Client: An arginine on a target loop, with a charged tip and a long stem to pack against, stands out at this site. The target is a bacterial enoyl-CoA hydratase, and the binder is an 87-residue minibinder.

Target sequence: MSPRVGAGPAAPAGVTPDGRAGSTPAARAGTDPDRPRVRYEKRDGVAWVTLDRPEVLNALDGRTHEELAAVWTDVEADPEVRVAVLTGAGDRAFSVGQDLRERVRLTEQGAGPFTIGSRDQPGWPRLTERFDLSKPVIARVNGYALGGGFELVLACDLAIAARNAVFALPEARLGLIPGAGGVFRLARQLPLKTAMGYLLTGRRLSAEQALRFGLVNEVVEPEDLDGCVARWVDDVIRSAPLSVAAIKECVHRSLDMSLEQAFATRYVWEERRMRSQDAVEGPRAFLEKRPPVWSGR

Starting binder: MKLKPLSEEEFEEVANFLEELVKIADGSEEDVKEVREIVEEGRGDGLIFALLKIVDKMIKSDDPEVFSIVALGLLDYIIKKYEEENK

Computed backbone of the complex, before any changes:
């Protein structure tokens, strides 16, 4: 059950009224258990989701994953949210992936080896395994997206990157593999030999290469990133929300099907879309030469 | 659970392993030297101390990719060693 809609605007999570953050030695990464890891703000139909550990390059600790899981649950449940934007705080990184300091502590407590998936880990289902999220997520890639950070970008529906962004899945260089979907998603989002090249070698993928290969929708200078994301958000919001949800469901569920199977499958959001008020409103507004007014029903 | 401090043989094994990780990460000769220094500083404190120092270097680096790869490789080494010692 969702939290109450309409909690008033408040200071962003992780910021005290006097602007002071992390004034003690205990403020180092992973040492302040009460400090929020994710900033979550909703405005004008957009959920802004910010990984807020810039002092450690937005590394993903268990607390971050738990907060993100709650965020995605709220995004899906809140009828005022049309689209989410996921980004990193600061100007250095989107995320460098798993918090290795925390991972050391977990190993000391008996945690096993790196594995595929996150079912037994904090914050499940994570975005990479949250297959019923009907609303679109846009990655605002403000810098380094490494390992699990890159896997979060791959799990988003759209991606806009700053020119300084760098992507890598280096796990094979170390006898590991990307465990949060990198092996599955990179091969689906790039031509096969291109994806295998990056997966088998762990080499860097620049923002320009990501654009050239179609991995990101647009690349801009860092100072233009917010404006660019805003334009993509506006374009998505102009579409009927049930049409967007139906398209997302149809695309993602059908990728592993034959076309015959894809046409024979029933899609929950398409069933809702075709019986909706918006399915009538769209054509009516067009014929009446006015903008449509989407009800989401 | 704590791993034991490095023996002389273990120190050389770990130092060589981490230097190879820097090469795998396309790191510089300066990076190789720095990694060996970190392991030497941690000789009495063990592999976990060395890992934490490498992570700190990653955070402070202008290009964190080299030390992120080294840190991940050392962590995997530590996990495997822990499992062997608790078999």
């Amino acid at each position: 059950m969702s939290p109450r809609v309409g909690a008033g605007p408040a200071a962003p999570a992780g910021v005290t009224p006097d602007g002071r953050a992390g004034s003690t030695p205990a403020a180092r990464a992973g040492t302040d258990p009460d400090r929020p890891r994710v900033r979550y703000e909703k405005r004008d139909g957009v959920a802004w989701v910010t990984l807020d550990r810039p002092e450690v390059l937005n590394a993903l600790d268990g607390r971050t994953h738990e907060e993100l899981a709650a965020v995605w649950t709220d995004v899906e449940a809140d009828p005022e949210v049309r689209v989410a934007v996921l980004t990193g705080a600061g100007d250095r990184a989107f995320s460098v992936g798993q918090d290795l300091r925390e991972r050391v502590r977990l190993t000391e407590q008996g945690a096993g080896p790196f594995t595929i998936g996150s079912r037994d880990q904090p914050g499940w289902p994570r975005l990479t395994e949250r297959f019923d999220l009907s609303k679109p997520v846009i990655a605002r890639v403000n810098g380094y997206a490494l390992g699990g950070g890159f896997e979060l970008v791959l799990a988003c529906d759209l991606a806009i990157a700053a020119r300084n962004a760098v992507f890598a899945l280096p796990e094979a260089r170390l006898g590991l593999i990307p465990g949060a979907g990198g092996v599955f998603r990179l091969a689906r989002q790039l031509p096969l030999k291109t994806a295998m090249g990056y997966l088998l070698t762990g080499r860097r993928l620049s923002a320009e290469q990501a654009l050239r290969f179609g991995l990101v929708n647009e690349v801009v200078e860092p100072e233009d990133l917010d404006g660019c994301v805003a334009r993509w958000v506006d374009d998505v919001i102009r579409s009927a929300p049930l049409s967007v949800a139906a398209i997302k469901e149809c695309v993602h569920r059908s990728l592993d099907m034959s076309l015959e199977q894809a046409f024979a499958t029933r899609y929950v959001w398409e069933e809702r879309r075709m019986r909706s008020q918006d399915a009538v409103e769209g054509p009516r507004a067009f014929l009446e030469k006015r903008p449509p007014v989407w009800s989401g029903r | 659970m704590k791993l034991k401090p490095l023996s002389e043989e273990e120190f050389e094994e770990v130092a060589n392993f981490l230097e190879e990780l820097v090469k795998i990460a396309d790191g510089s000769e300066e990076d190789v030297k720095e990694v060996r220094e970190i392991v030497e500083e941690g000789r009495g404190d063990g592999l976990i101390f060395a890992l934490l120092k490498i992570v700190d270097k990653m955070i402070k680096s202008d290009d964190p990719e080299v030390f992120s790869i080294v840190a991940l490789g050392l962590l995997d080494y530590i996990i495997k060693k822990y499992e062997e010692e608790n078999k």

Consultant: That is the target's Arg204. Every structure and binding effect we discuss is a model's prediction, with no experiment behind it.

Client: The first candidate changes the binder's leucine 21 to isoleucine, leucine 51 to tyrosine, glutamate 65 to arginine and glutamate 83 to lysine. What happens?

Consultant: The originals touch the target's Leu174, Val104, Arg204 and Pro113 respectively, Glu65 through a salt bridge. The candidate ranks worse and has no reliable placement. Repulsion between Arg65 and the target's Arg204 is plausible, but no substitution is isolated.

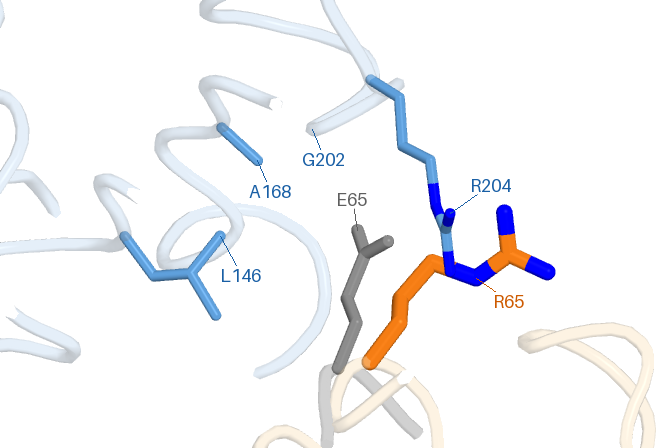
Glutamate 65 to arginine, overlaid on the earlier pose, with the old side chain gray, the new one orange and target residues, including Arg204, blue. These views use one predicted model apiece and draw its polar contacts as dashes; a bond that most other predictions lack is treated as absent in the text.

Client: What about isoleucine 24 to tyrosine, isoleucine 59 to glutamate, aspartate 63 to serine and glycine 73 to alanine?

Consultant: On the target, Ile24 contacts Arg173, Ile59 meets Val56 and Arg92, Asp63 bonds to Tyr144 and Arg204, and Gly73 grazes Leu174. Predicted affinity is about unchanged, so the start stays the running best. Glu59 gains a salt bridge to the target's Arg101, perhaps offsetting the contacts that Tyr24 and Ser63 give up.

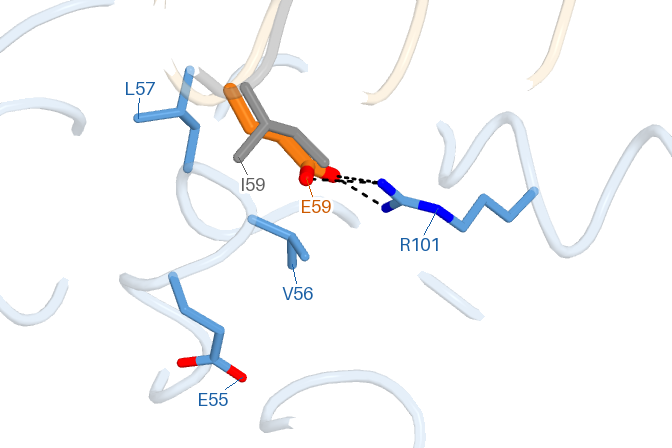
Isoleucine 59 to glutamate, beside target Val56 and Arg101.

Client: And methionine 1 to leucine alone?

Consultant: Met1 shares a backbone hydrogen bond with the target's Glu108. The substitution is predicted to diminish binding, and the pose becomes uncertain. Leucine could make the same bond, so the contacts don't explain this.

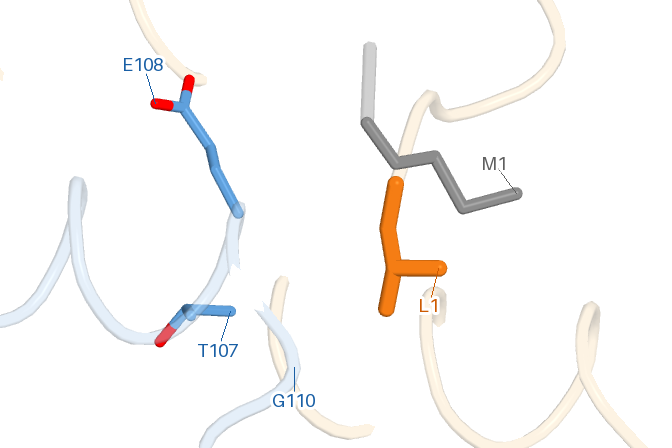
Methionine 1 to leucine, near target Glu108 and Gly110.

Client: Suppose methionine 1 to leucine comes with leucine 21 to isoleucine, leucine 51 to phenylalanine and aspartate 63 to isoleucine?

Consultant: The first three touch the target's Glu108, Leu174 and Val104, while Asp63 holds its Tyr144 and Arg204. This ranks worse, with no dependable pose. Isoleucine cannot make aspartate's polar bonds, though Leu1 is already unfavorable alone.

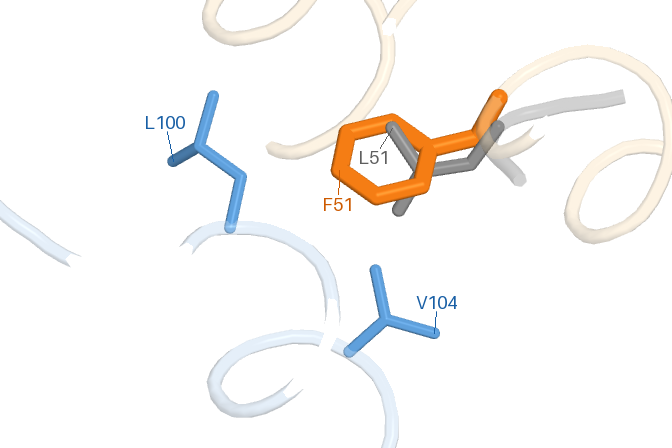
Leucine 51 to phenylalanine, with target Leu100 and Val104.

Client: How does isoleucine 59 to lysine fare?

Consultant: Ile59 rests against the target's Val56 and has a backbone hydrogen bond with its Arg92. Predicted affinity is lower, and the new contacts are unclear. The target's Arg101 may repel lysine, which fits its earlier pairing with glutamate here.

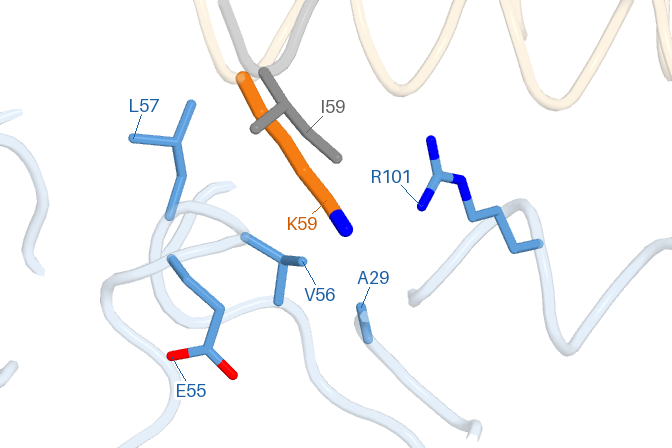
Isoleucine 59 to lysine, overlaid on the earlier pose near target Val56 and Arg101.

Client: What does leucine 75 to serine do?

Consultant: Leu75, in helix 4, sits among the target's Leu100, Arg103, Val104 and Phe114. The substitution is predicted to boost binding greatly, and this becomes the running best. Ser75 keeps only Leu100, while the binder's Leu72 gains that same partner, Ile78 reaches target Val104 and Met1 settles against target Glu108. The binder's Asp56 loses its salt bridge. The helix may seat differently, but the contacts don't readily explain so large a gain.

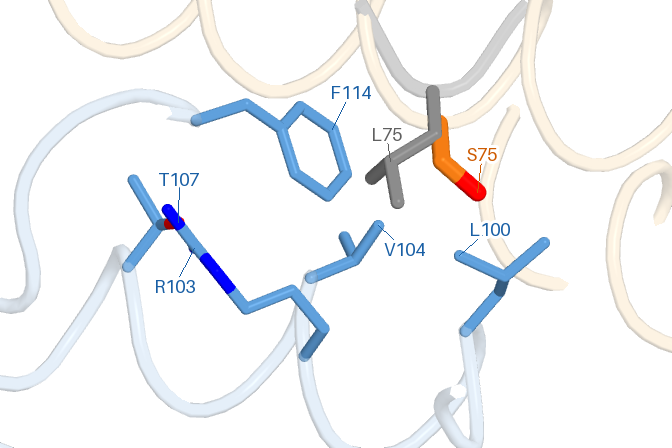
Leucine 75 to serine, among target Leu100, Arg103, Val104 and Phe114.

Client: From there, what about leucine 21 to phenylalanine, leucine 72 to threonine, serine 75 to tryptophan and glutamate 83 to lysine?

Consultant: Leu72 covers the target's Leu100, Phe114, Leu174 and Leu176, and Ser75 shares Leu100. Leu21 and Glu83 only skim the surface. The candidate ranks far worse and cannot be placed with confidence. Threonine may cover the hydrophobic patch poorly, and tryptophan may crowd it.

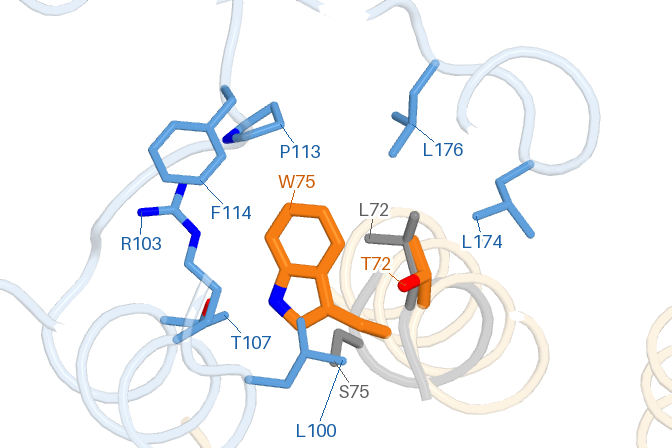
Leucine 72 to threonine and serine 75 to tryptophan, facing target Leu100, Phe114 and Leu174.

Client: And glutamate 65 to aspartate?

Consultant: Glu65 lies along the target's Arg204 and pairs with its charge. Predicted affinity is far lower, with no trustworthy pose. Aspartate keeps the charge but is one carbon shorter, suggesting that reach matters here.

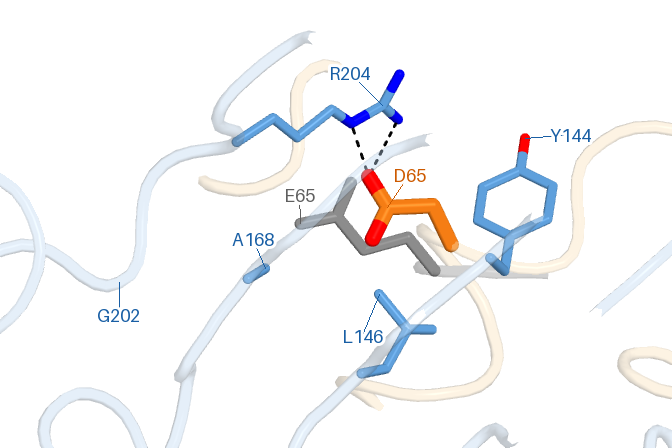
Glutamate 65 to aspartate, near target Ala168 and Arg204.

Client: What of lysine 2 to proline, aspartate 63 to leucine, isoleucine 78 to leucine and glutamate 83 to glutamine?

Consultant: Asp63 bonds to the target's Tyr144 and Arg204, Ile78 touches its Val104, and the others make glancing contact. This ranks far worse, and its placement is unresolved. Losing aspartate's polar bonds is a reasonable suspect, though not a proven one.

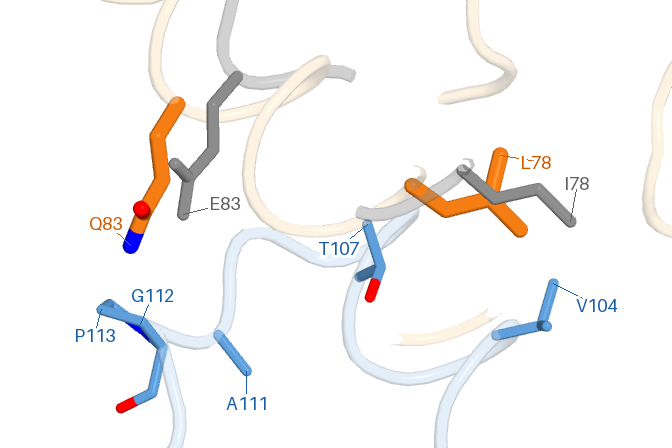
Glutamate 83 to glutamine and isoleucine 78 to leucine, with target Val104 and Pro113.

Client: How about serine 68 to tyrosine?

Consultant: Ser68, in helix 4, hardly reaches the target's Leu100 and Leu146. Predicted affinity is higher, so Tyr68 joins Ser75 in the running best. The ring lies against the target's Leu146 and Pro170, probably filling space that serine leaves open.

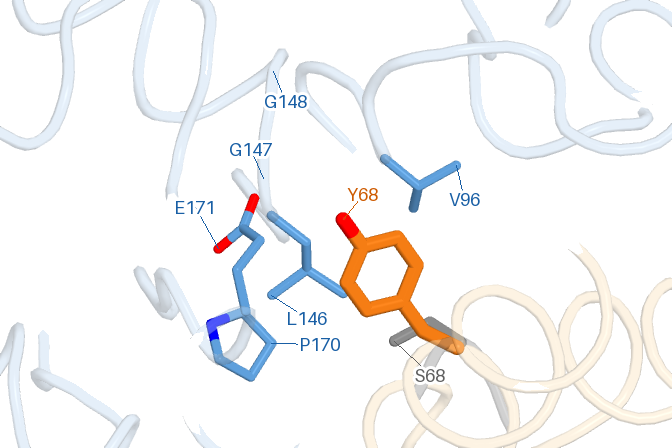
Serine 68 to tyrosine, beside target Leu146 and Pro170.

Client: What follows from serine 61 to lysine, aspartate 63 to asparagine, glycine 73 to alanine and tyrosine 82 to arginine?

Consultant: On the target, Ser61 bonds to Arg92, Asp63 holds Tyr144 and Arg204, Gly73 brushes Leu174, and Tyr82 covers Thr107 and Glu108. The set is predicted to diminish binding sharply. Arg82 gains a salt bridge to target Glu108, but Asn63 loses the one to Arg204, and the binder's Ile24 and Asp26 lose bonds to target Arg173. Those losses may outweigh the gain.

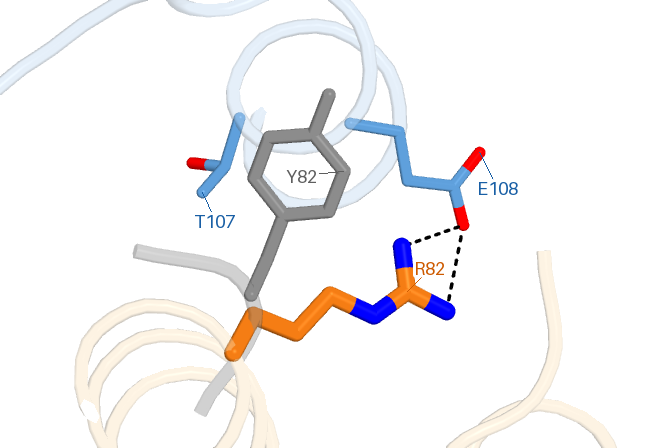
Tyrosine 82 to arginine, with target Thr107 and Glu108.

Client: And isoleucine 24 to glutamate?

Consultant: Ile24, in helix 1, leans on the target's Arg173 and has a backbone hydrogen bond with it. The candidate ranks worse. Glu24 keeps that bond but loses the packing, and the binder's Asp26 loses its salt bridge there. Nonpolar contact seems more useful at this position than an opposite charge.

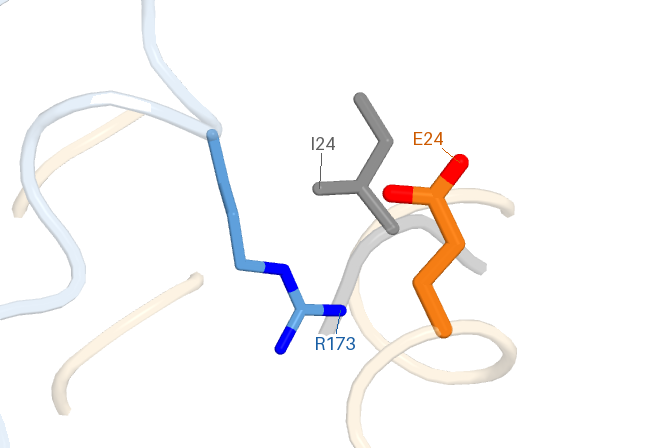
Isoleucine 24 to glutamate, beside target Arg173.

Client: What about leucine 51 to tyrosine by itself?

Consultant: Leu51, in helix 3, touches the target's Val104. Predicted affinity is lower. Tyr51 adds a hydrogen bond to the backbone of target Leu100, but the binder's Leu72 and Asp76 lose target Phe114. The larger ring may displace the neighboring helix.

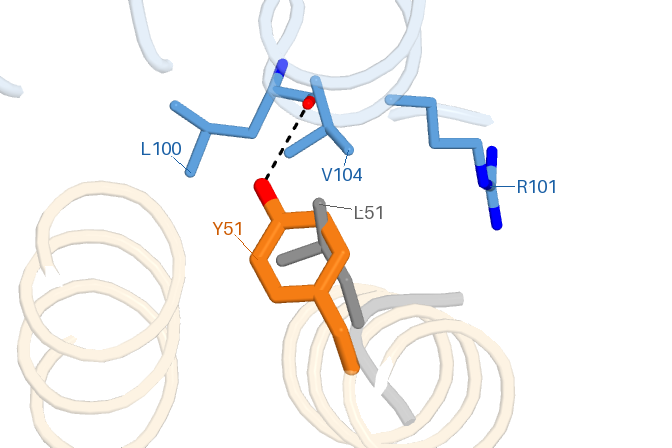
Leucine 51 to tyrosine, near target Leu100, Arg101 and Val104.

Client: Take proline 64 to leucine, glutamate 65 to aspartate, tyrosine 82 to asparagine and glutamate 83 to phenylalanine.

Consultant: On the target, Pro64 meets Leu57 and Tyr144, Glu65 pairs with Arg204, Tyr82 covers Thr107 and Glu108, and Glu83 grazes the loop around Pro113. Together the substitutions rank worse. Leu64 and Phe83 add packing, but Asp65 makes no salt bridge, consistent with short reach, and the binder's Asp63 loses its hydrogen bond to target Tyr144.

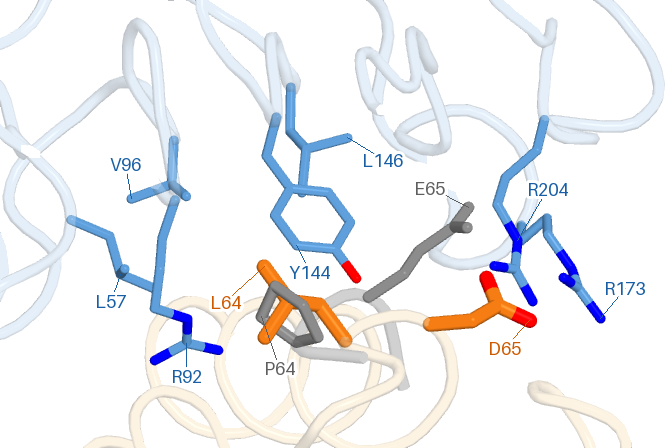
Proline 64 to leucine and glutamate 65 to aspartate, with target Leu57, Tyr144 and Arg204.

Client: And phenylalanine 49 to asparagine, glutamate 65 to tyrosine, serine 75 to leucine and aspartate 76 to asparagine?

Consultant: Phe49 has no lasting target contact. Glu65 pairs with the target's Arg204, Ser75 now only brushes its Leu100 and Val104, and Asp76 touches its Phe114 and Leu176. The combination is predicted to boost binding, and all four enter the running best.

Tyr65 lies against the target's Ala168 and Arg204 and hydrogen-bonds to its Gly202 backbone. Asn76 bonds to the backbone of target Leu174, and Leu75 regains its original partners. The binder's Asp26 switches from target Arg173 to Arg204, perhaps replacing glutamate's charge. No single substitution can take the credit.

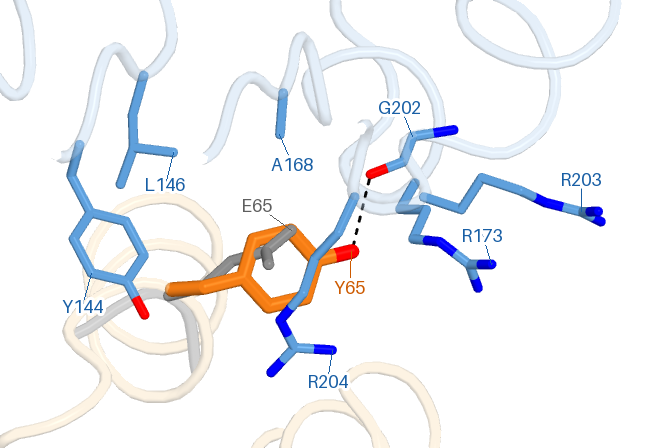
Glutamate 65 to tyrosine, among target Ala168, Gly202 and Arg204.

Client: What about leucine 21 to valine, alanine 25 to glycine, leucine 72 to lysine and glutamate 83 to tyrosine?

Consultant: Both leucines touch the target's Leu174, Ala25 has a backbone bond with its Arg204, and Glu83 skims its Pro113. Predicted affinity is lower, although Lys72 forms a salt bridge with target Glu171. Burying a charge among hydrophobic residues may be costly, and glycine may loosen helix 1.

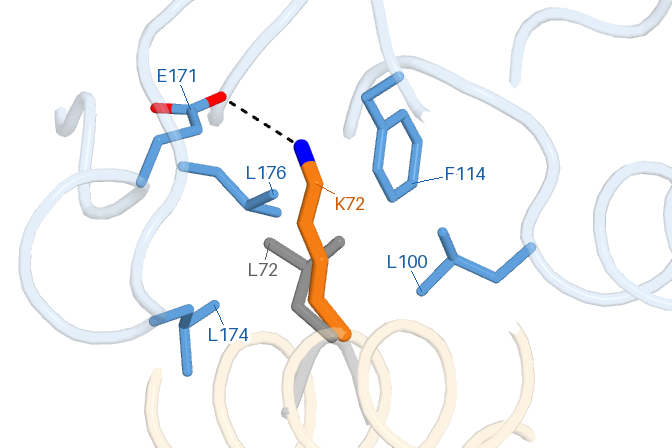
Leucine 72 to lysine, with target Phe114, Glu171 and Leu174.

Client: How does methionine 58 to glutamine fare?

Consultant: Met58, in helix 3, lightly touches the target's Leu57, Arg92 and Val96. The candidate ranks worse. Gln58 makes the same faint contacts, while the binder's Ile78 loses target Val104. The local contacts offer no clear reason.

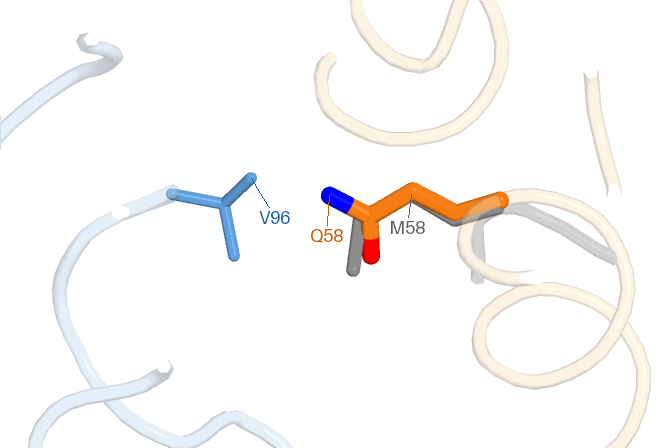
Methionine 58 to glutamine, near target Val96.

Client: Which design is best overall?

Consultant: The one carrying Asn49, Tyr65, Tyr68 and Asn76, with position 75 back to leucine. It ranks far better than the start, and its interface is predicted with confidence.

Final binder: MKLKPLSEEEFEEVANFLEELVKIADGSEEDVKEVREIVEEGRGDGLINALLKIVDKMIKSDDPYVFYIVALGLLNYIIKKYEEENK

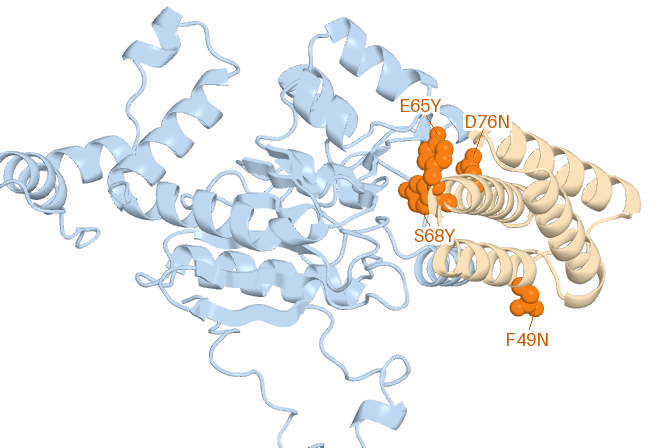
The whole final complex, with the target pale blue, the binder pale orange and side chains that differ from the start as orange spheres.

Client: So what does this target want from a binder?

Consultant: The predictions favor a largely hydrophobic face on helix 4. The binder's Tyr68, supported by a single substitution, covers target Leu100, Leu146 and Pro170. Its Leu72 meets target Leu174, while Leu75, Ile78 and Ile79 cover the patch around target Val104 and Phe114. Position 75 depends on context, since serine and leucine each appear in an improvement. On the other helices, aliphatic side chains suit positions 24, 51 and 59.

Around the target's Arg204, they favor the binder's Asp26 and Asp63 for charge and a long side chain at 65, either glutamate or, with its accompanying substitutions, tyrosine. They disfavor aspartate at 65, lysine at 59, glutamate at 24, aromatic rings at 51, leucine at 1 and glutamine at 58. Less certainly, because those substitutions come in groups, they argue against polar residues at 72 and against removing the charge at 63.